Refining a nanobody against Group-specific protein

The target is Group-specific protein, with this sequence: MNAIHSTTISYNETPTITQIHHFYALMTTFQANLFISKHGTLTSIKNLSTLVSFFLTVKKRDLVLFIFEGIDAKRALRTLFPS

The starting nanobody has this sequence: QVQLVESGGGSVQAGGSLRLSCVASGDILLLYEIGWFRQAPGKEREGVAALTGPFRITYYADSVKGRFTVSLDNAKNTVYLQMNSLKPEDTALYYCAAQLGPSGRPGDPSGDYYWGQGTQVTVSA

All structures and binding outcomes here come from computation rather than measurement.

The first design makes two changes, L to T at position 31 in CDR1 and P to L at position 54 in CDR2 (numbering runs sequentially along each chain). The starting nanobody, our first template, cannot be placed reliably on the target, so neither residue has known partners. The changed binder should bind less avidly than the template. Its placement is also uncertain, leaving no contacts to explain the drop.

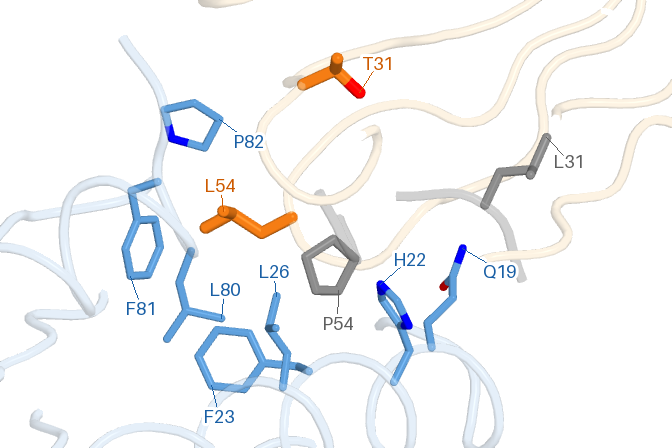
P to L at 54 and L to T at 31 near target H22, F23 and L26, with old side chains gray, new ones orange and target residues blue. Throughout, dashed lines are the polar contacts of just the one model drawn; the text goes by what most predictions agree on, which may be fewer bonds.

Next comes F to D at position 55 in CDR2, again with no known partners. In the predictions, this appears to compromise binding. No dependable binding mode emerges, though trading an aromatic ring for a charge would be costly if this position faces a nonpolar surface.

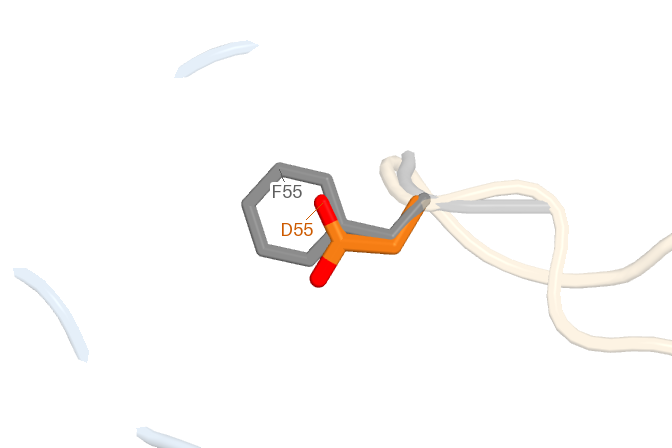
F to D at 55, with the old binder overlaid on the new pose and no target residue close enough to draw.

Also in CDR2, I to V at position 57 removes one carbon from a side chain whose contacts are unknown. With this change, contact with the target should weaken. The complex remains ill-defined, so the cause is unclear.

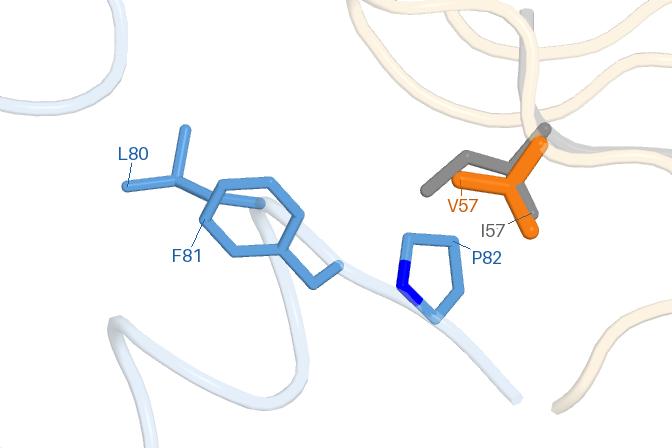
I to V at 57, beside target L80, F81 and P82.

L to S at position 30 replaces a greasy CDR1 residue, likewise without known contacts, with a small polar one. This binder should bind more avidly, and it becomes the template. It now settles into a definite position, with S30 just grazing target H22. So light a contact hardly explains the gain; perhaps leucine was hindering the loop's fit.

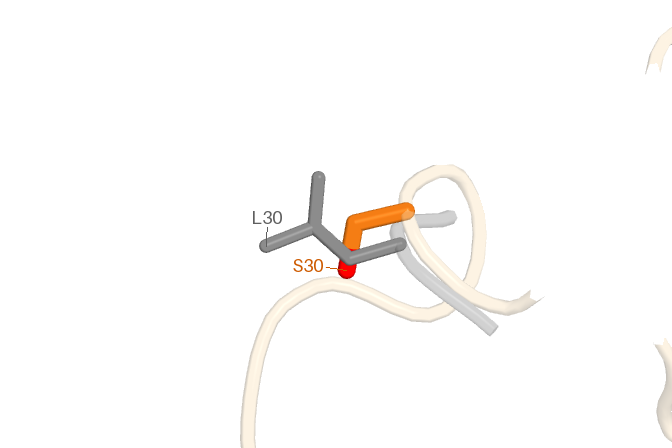
L to S at 30, with no target residue close enough to draw.

Y to F at position 32 removes a hydroxyl from CDR1. The tyrosine rests against target L26 and hydrogen-bonds to the backbone of target T79. The change appears to compromise predicted binding severely, and the defined placement is lost. Since the ring is retained, the hydroxyl probably supplies that hydrogen bond and helps anchor the binder.

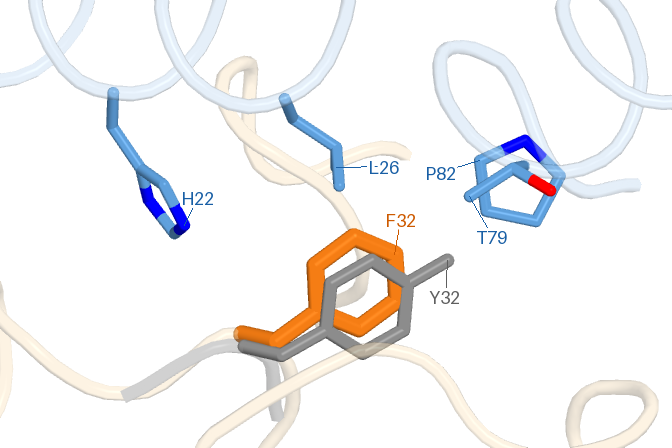
Y to F at 32, with target H22, L26, T79 and P82.

Another design combines Y to V at position 32 with P to F at position 54. The tyrosine has the contacts just described, while the proline nestles among target H22, F23, L26 and L80. Contact with the target should weaken sharply. No reliable arrangement survives. Losing the tyrosine could be enough, so this says little about position 54 alone.

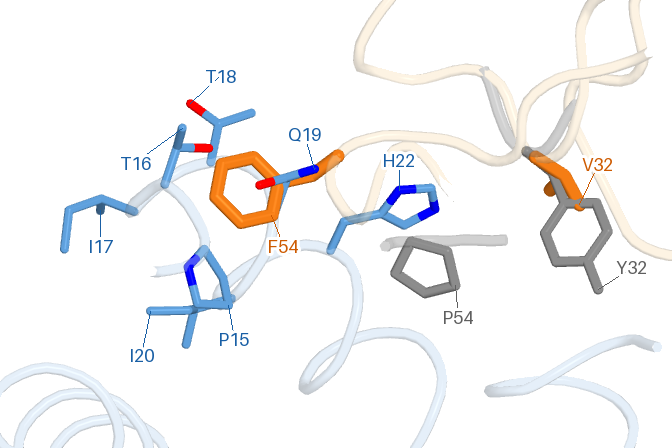
Y to V at 32 and P to F at 54, overlaid on the earlier pose, with target P15 through I20 and H22.

I to N at position 57 puts an amide where isoleucine leans on target F81. This binder should bind more avidly and is the new template. N57 hydrogen-bonds to the backbone of target P82. Given the earlier result with valine, the benefit likely comes from the polar group rather than from simply removing isoleucine.

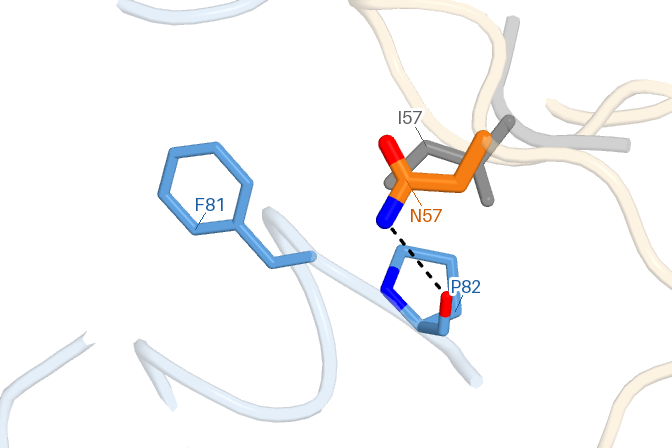
I to N at 57, beside target F81 and P82.

P to K at position 54 comes with R to K at position 56. The proline occupies its largely nonpolar site, and the arginine only brushes target Q19. The pair appears to compromise predicted binding badly, leaving no trustworthy placement. A charged lysine near target F23, L26 and L80 is the likelier cause, although neither change is tested alone.

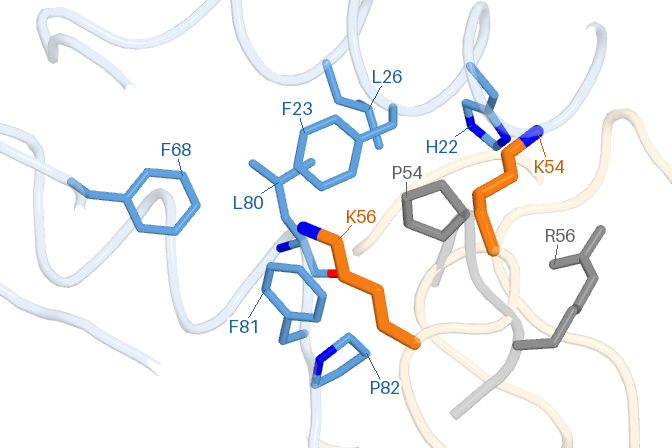
P to K at 54 and R to K at 56, overlaid on the earlier pose, with target H22, F23, L26 and L80.

Next are L to S at position 29 in CDR1 and G to D at position 101 in CDR3. The leucine skims target T16, T18 and H22; the glycine has no consistent partner. Contact with the target should strengthen, and both changes enter the template. S29 lightly touches target T18 and H22, D101 makes no lasting contact, and binder R105 now lies near the similarly charged target R78. These contacts do not explain the gain.

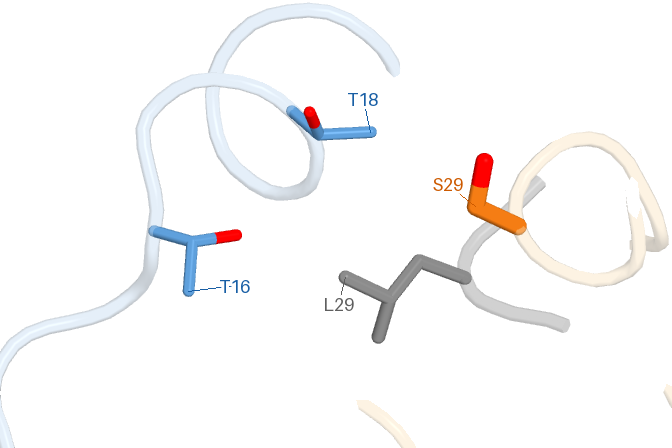
L to S at 29, beside target T16 and T18.

G to E at position 53 in CDR2 is paired with P to F at position 54. The glycine just reaches target P82, and the proline sits against target H22, F23, L26 and L80. This binder should bind far less avidly than the template. Its placement becomes unreliable, possibly because two larger side chains crowd a closely fitting turn.

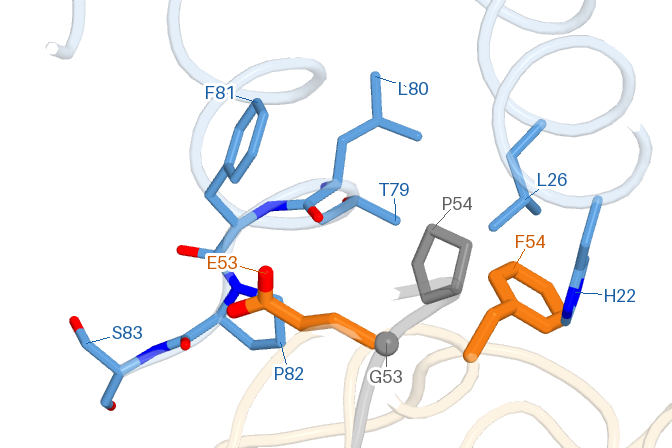
G to E at 53 and P to F at 54, overlaid on the earlier pose, with target H22, L26 and T79 through S83.

Three changes follow: S to R at position 29, L to A at position 31 and F to H at position 55. The serine grazes target T18 and H22, and the leucine grazes target H22. The phenylalanine lies against target P15, Q19, F23, F55 and F81. Together the changes appear to compromise predicted binding heavily, and the binder loses its defined position. Polar histidine may suit that mostly hydrophobic pocket poorly, but the other changes could contribute.

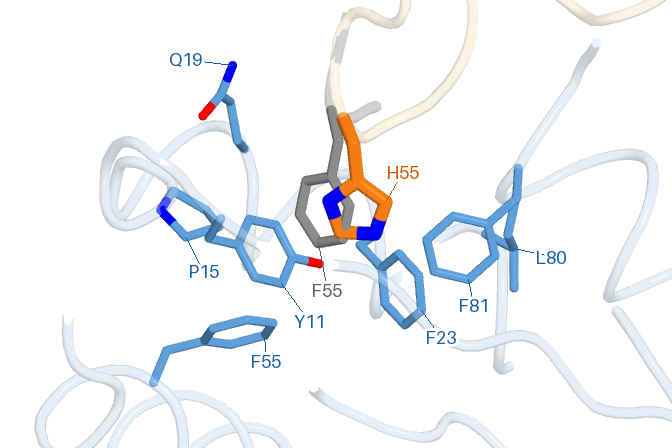
F to H at 55, overlaid on the earlier pose, with target P15, Q19, F23, F55 and F81.

R to S at position 105 removes the CDR3 positive charge lying near target R78. Contact with the target should persist essentially unchanged, so the template keeps its arginine. S105 finds no regular partner. Any repulsion was probably mild, or its relief is offset elsewhere.

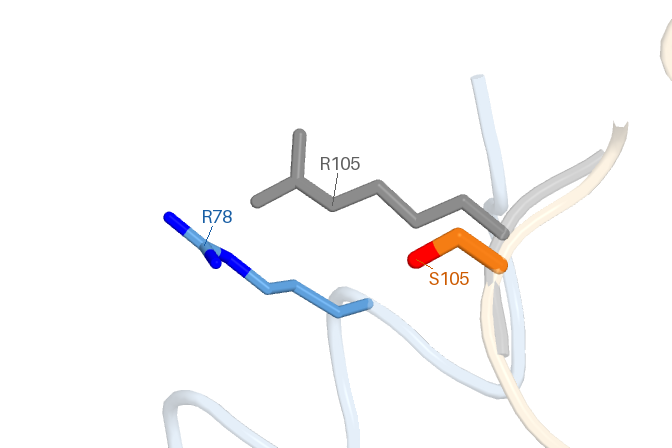
R to S at 105, beside target R78.

The next design has E to A at position 33 in CDR1, R to L at position 56 and D to G at position 101. Neither acidic residue consistently contacts the target, and the arginine brushes target Q19. This binder should bind far less avidly. L56 still brushes that glutamine, while A33 and G101 have no stable contacts. The contacts leave the loss unexplained, though loop shape or overall charge may matter.

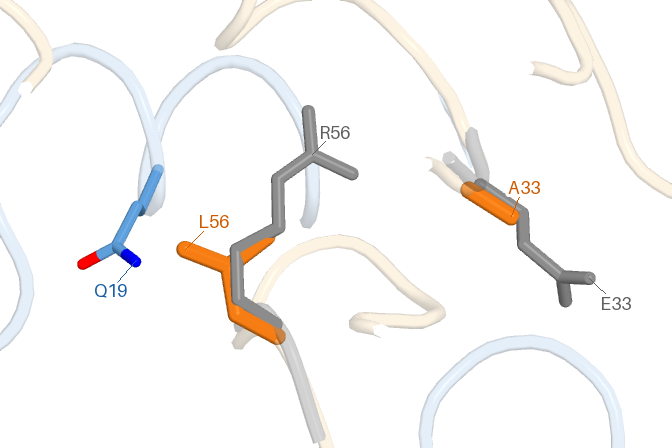
R to L at 56 and E to A at 33, with target Q19.

S to T at position 30, F to L at position 55 and R to H at position 56 come together. The serine grazes target H22, the phenylalanine fills its pocket, and the arginine brushes target Q19. The trio appears to boost predicted binding and passes into the template. L55 keeps the pocket contacts except target F55, and H56 hydrogen-bonds to target Q19. T30 lightly touches target T18 and H22, while binder S29 now rests on target T18. The new hydrogen bond and closer CDR1 fit may both help, but the credit cannot be divided.

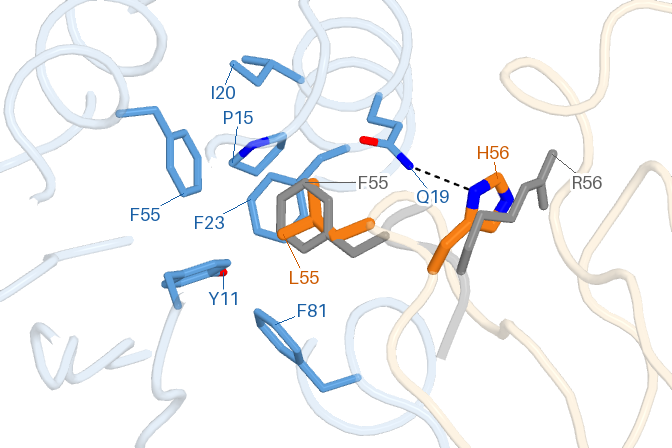
F to L at 55 and R to H at 56, with target P15, Q19, F23, F55 and F81.

Next come Y to F at position 32, G to L at position 53 and L to M at position 55. The tyrosine contacts target L26 and T79, with its hydrogen bond intact. The glycine skims target T79, L80 and P82, and the leucine meets target P15, Q19, F23 and F81. Contact with the target should weaken greatly. The placement is again uncertain. Removing the tyrosine hydroxyl was already damaging alone, so the other two changes are hard to judge.

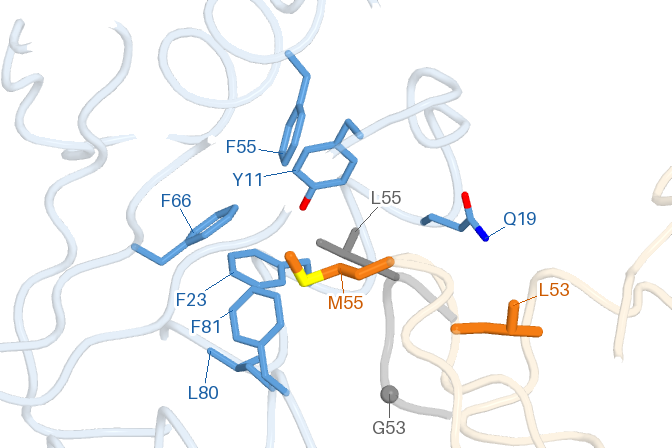
L to M at 55 and G to L at 53, overlaid on the earlier pose, with target Q19, F23, L80 and F81.

P to L at position 54 is combined with P to T at position 106 in CDR3. The first proline meets target H22, F23, L26 and L80, and the second meets target P82 and S83. This binder should bind much less avidly, and it has no dependable placement. Proline restrains the backbone as well as offering a compact nonpolar surface, so both loops may lose their shape.

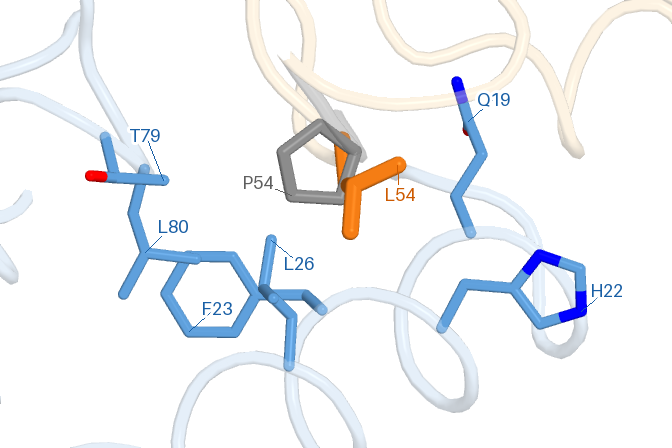
P to L at 54, with target H22, F23, L26 and L80.

Within CDR2, T to L at position 52 joins P to G at position 54 and H to F at position 56. The threonine rests on target P82, the proline holds its usual site, and the histidine hydrogen-bonds to target Q19. These changes appear to compromise predicted binding severely, with no clear binding mode left. Glycine may loosen the turn, and phenylalanine cannot replace histidine's side-chain hydrogen bonding.

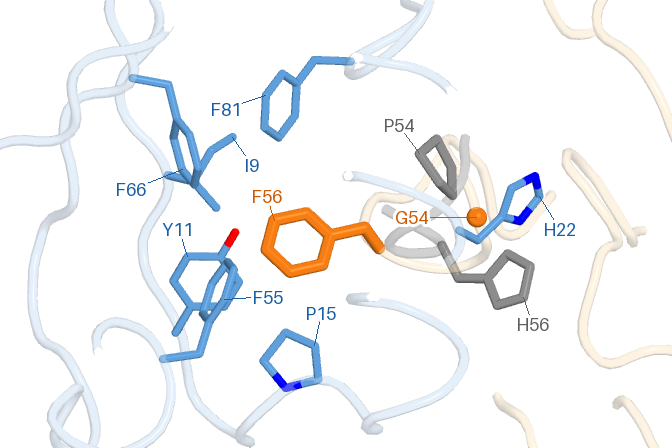
H to F at 56 and P to G at 54, overlaid on the earlier pose, with target Y11, P15, H22 and F81.

Another design makes S to L at position 29, L to F at position 55 and H to N at position 56. The serine rests on target T18, the leucine occupies the pocket, and the histidine bonds to target Q19. Contact with the target should weaken sharply, and the placement becomes unreliable. Earlier templates tolerated L29 and F55, so suspicion falls on the shorter asparagine or on the combination.

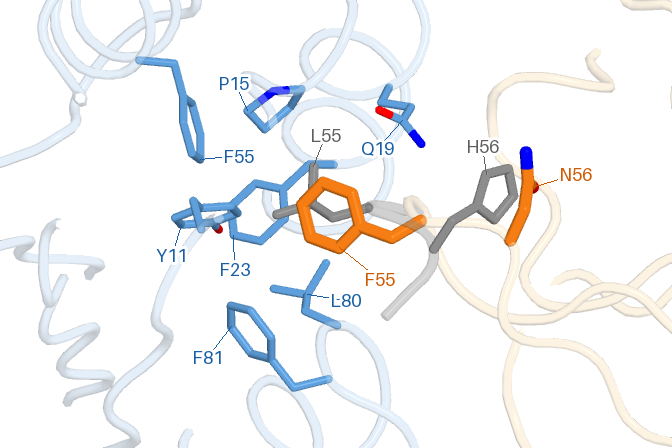
L to F at 55 and H to N at 56, with target P15, Q19, F23 and F81.

L to I at position 31 accompanies two CDR3 changes, P to A at position 102 and P to G at position 106. The leucine grazes target H22, P102 lies on target T79, and P106 lies on target P82 and S83. This binder should bind far less avidly. It shifts on the target: I31 still grazes target H22, but A102 has no steady partner and G106 only skims target L26, T29 and F30. Binder S29 also loses its hold on target T18. The prolines probably help keep CDR3 in position.

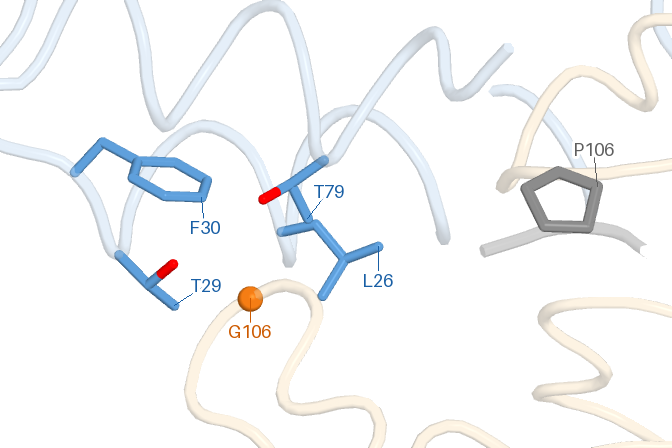
P to G at 106, with the old binder overlaid on the new pose, showing target L26, T29, F30 and T79.

The best design is the template carrying S29, T30, L55, H56, N57 and D101. It is predicted to bind far better than the starting nanobody, with a confidently modelled interface. Its sequence is: QVQLVESGGGSVQAGGSLRLSCVASGDISTLYEIGWFRQAPGKEREGVAALTGPLHNTYYADSVKGRFTVSLDNAKNTVYLQMNSLKPEDTALYYCAAQLDPSGRPGDPSGDYYWGQGTQVTVSA

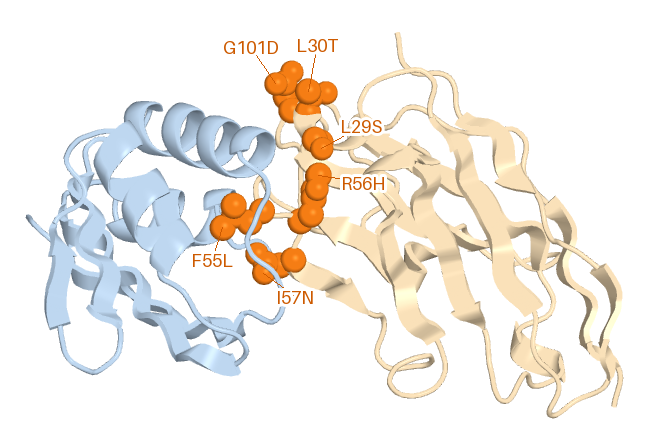
The final complex, with the target pale blue, the binder pale orange and side chains that differ from the start as orange spheres.

The predictions favor a compact, nonpolar CDR2 core: P54 against target H22, F23, L26 and L80, and a hydrophobic residue such as L55 against target P15, Q19, F23 and F81. Around it, they favor binder Y32 hydrogen-bonding to the backbone of target T79, and binder H56 bonding to target Q19. Binder T52 and P106 rest on target P82, and binder P102 on target T79. Small polar residues suit binder positions 29 and 30, near target T18. Asparagine is favored at 57, although its hydrogen bond is not among the final design's main contacts.

The clearest predicted liability is removing the hydroxyl of binder Y32. The predictions also discourage aspartate at 55 and valine at 57, and they show no benefit from removing the charge at 105. Enlarging binder G53 or replacing P54, P102 or P106 looks risky too, though those changes were only tried in combination.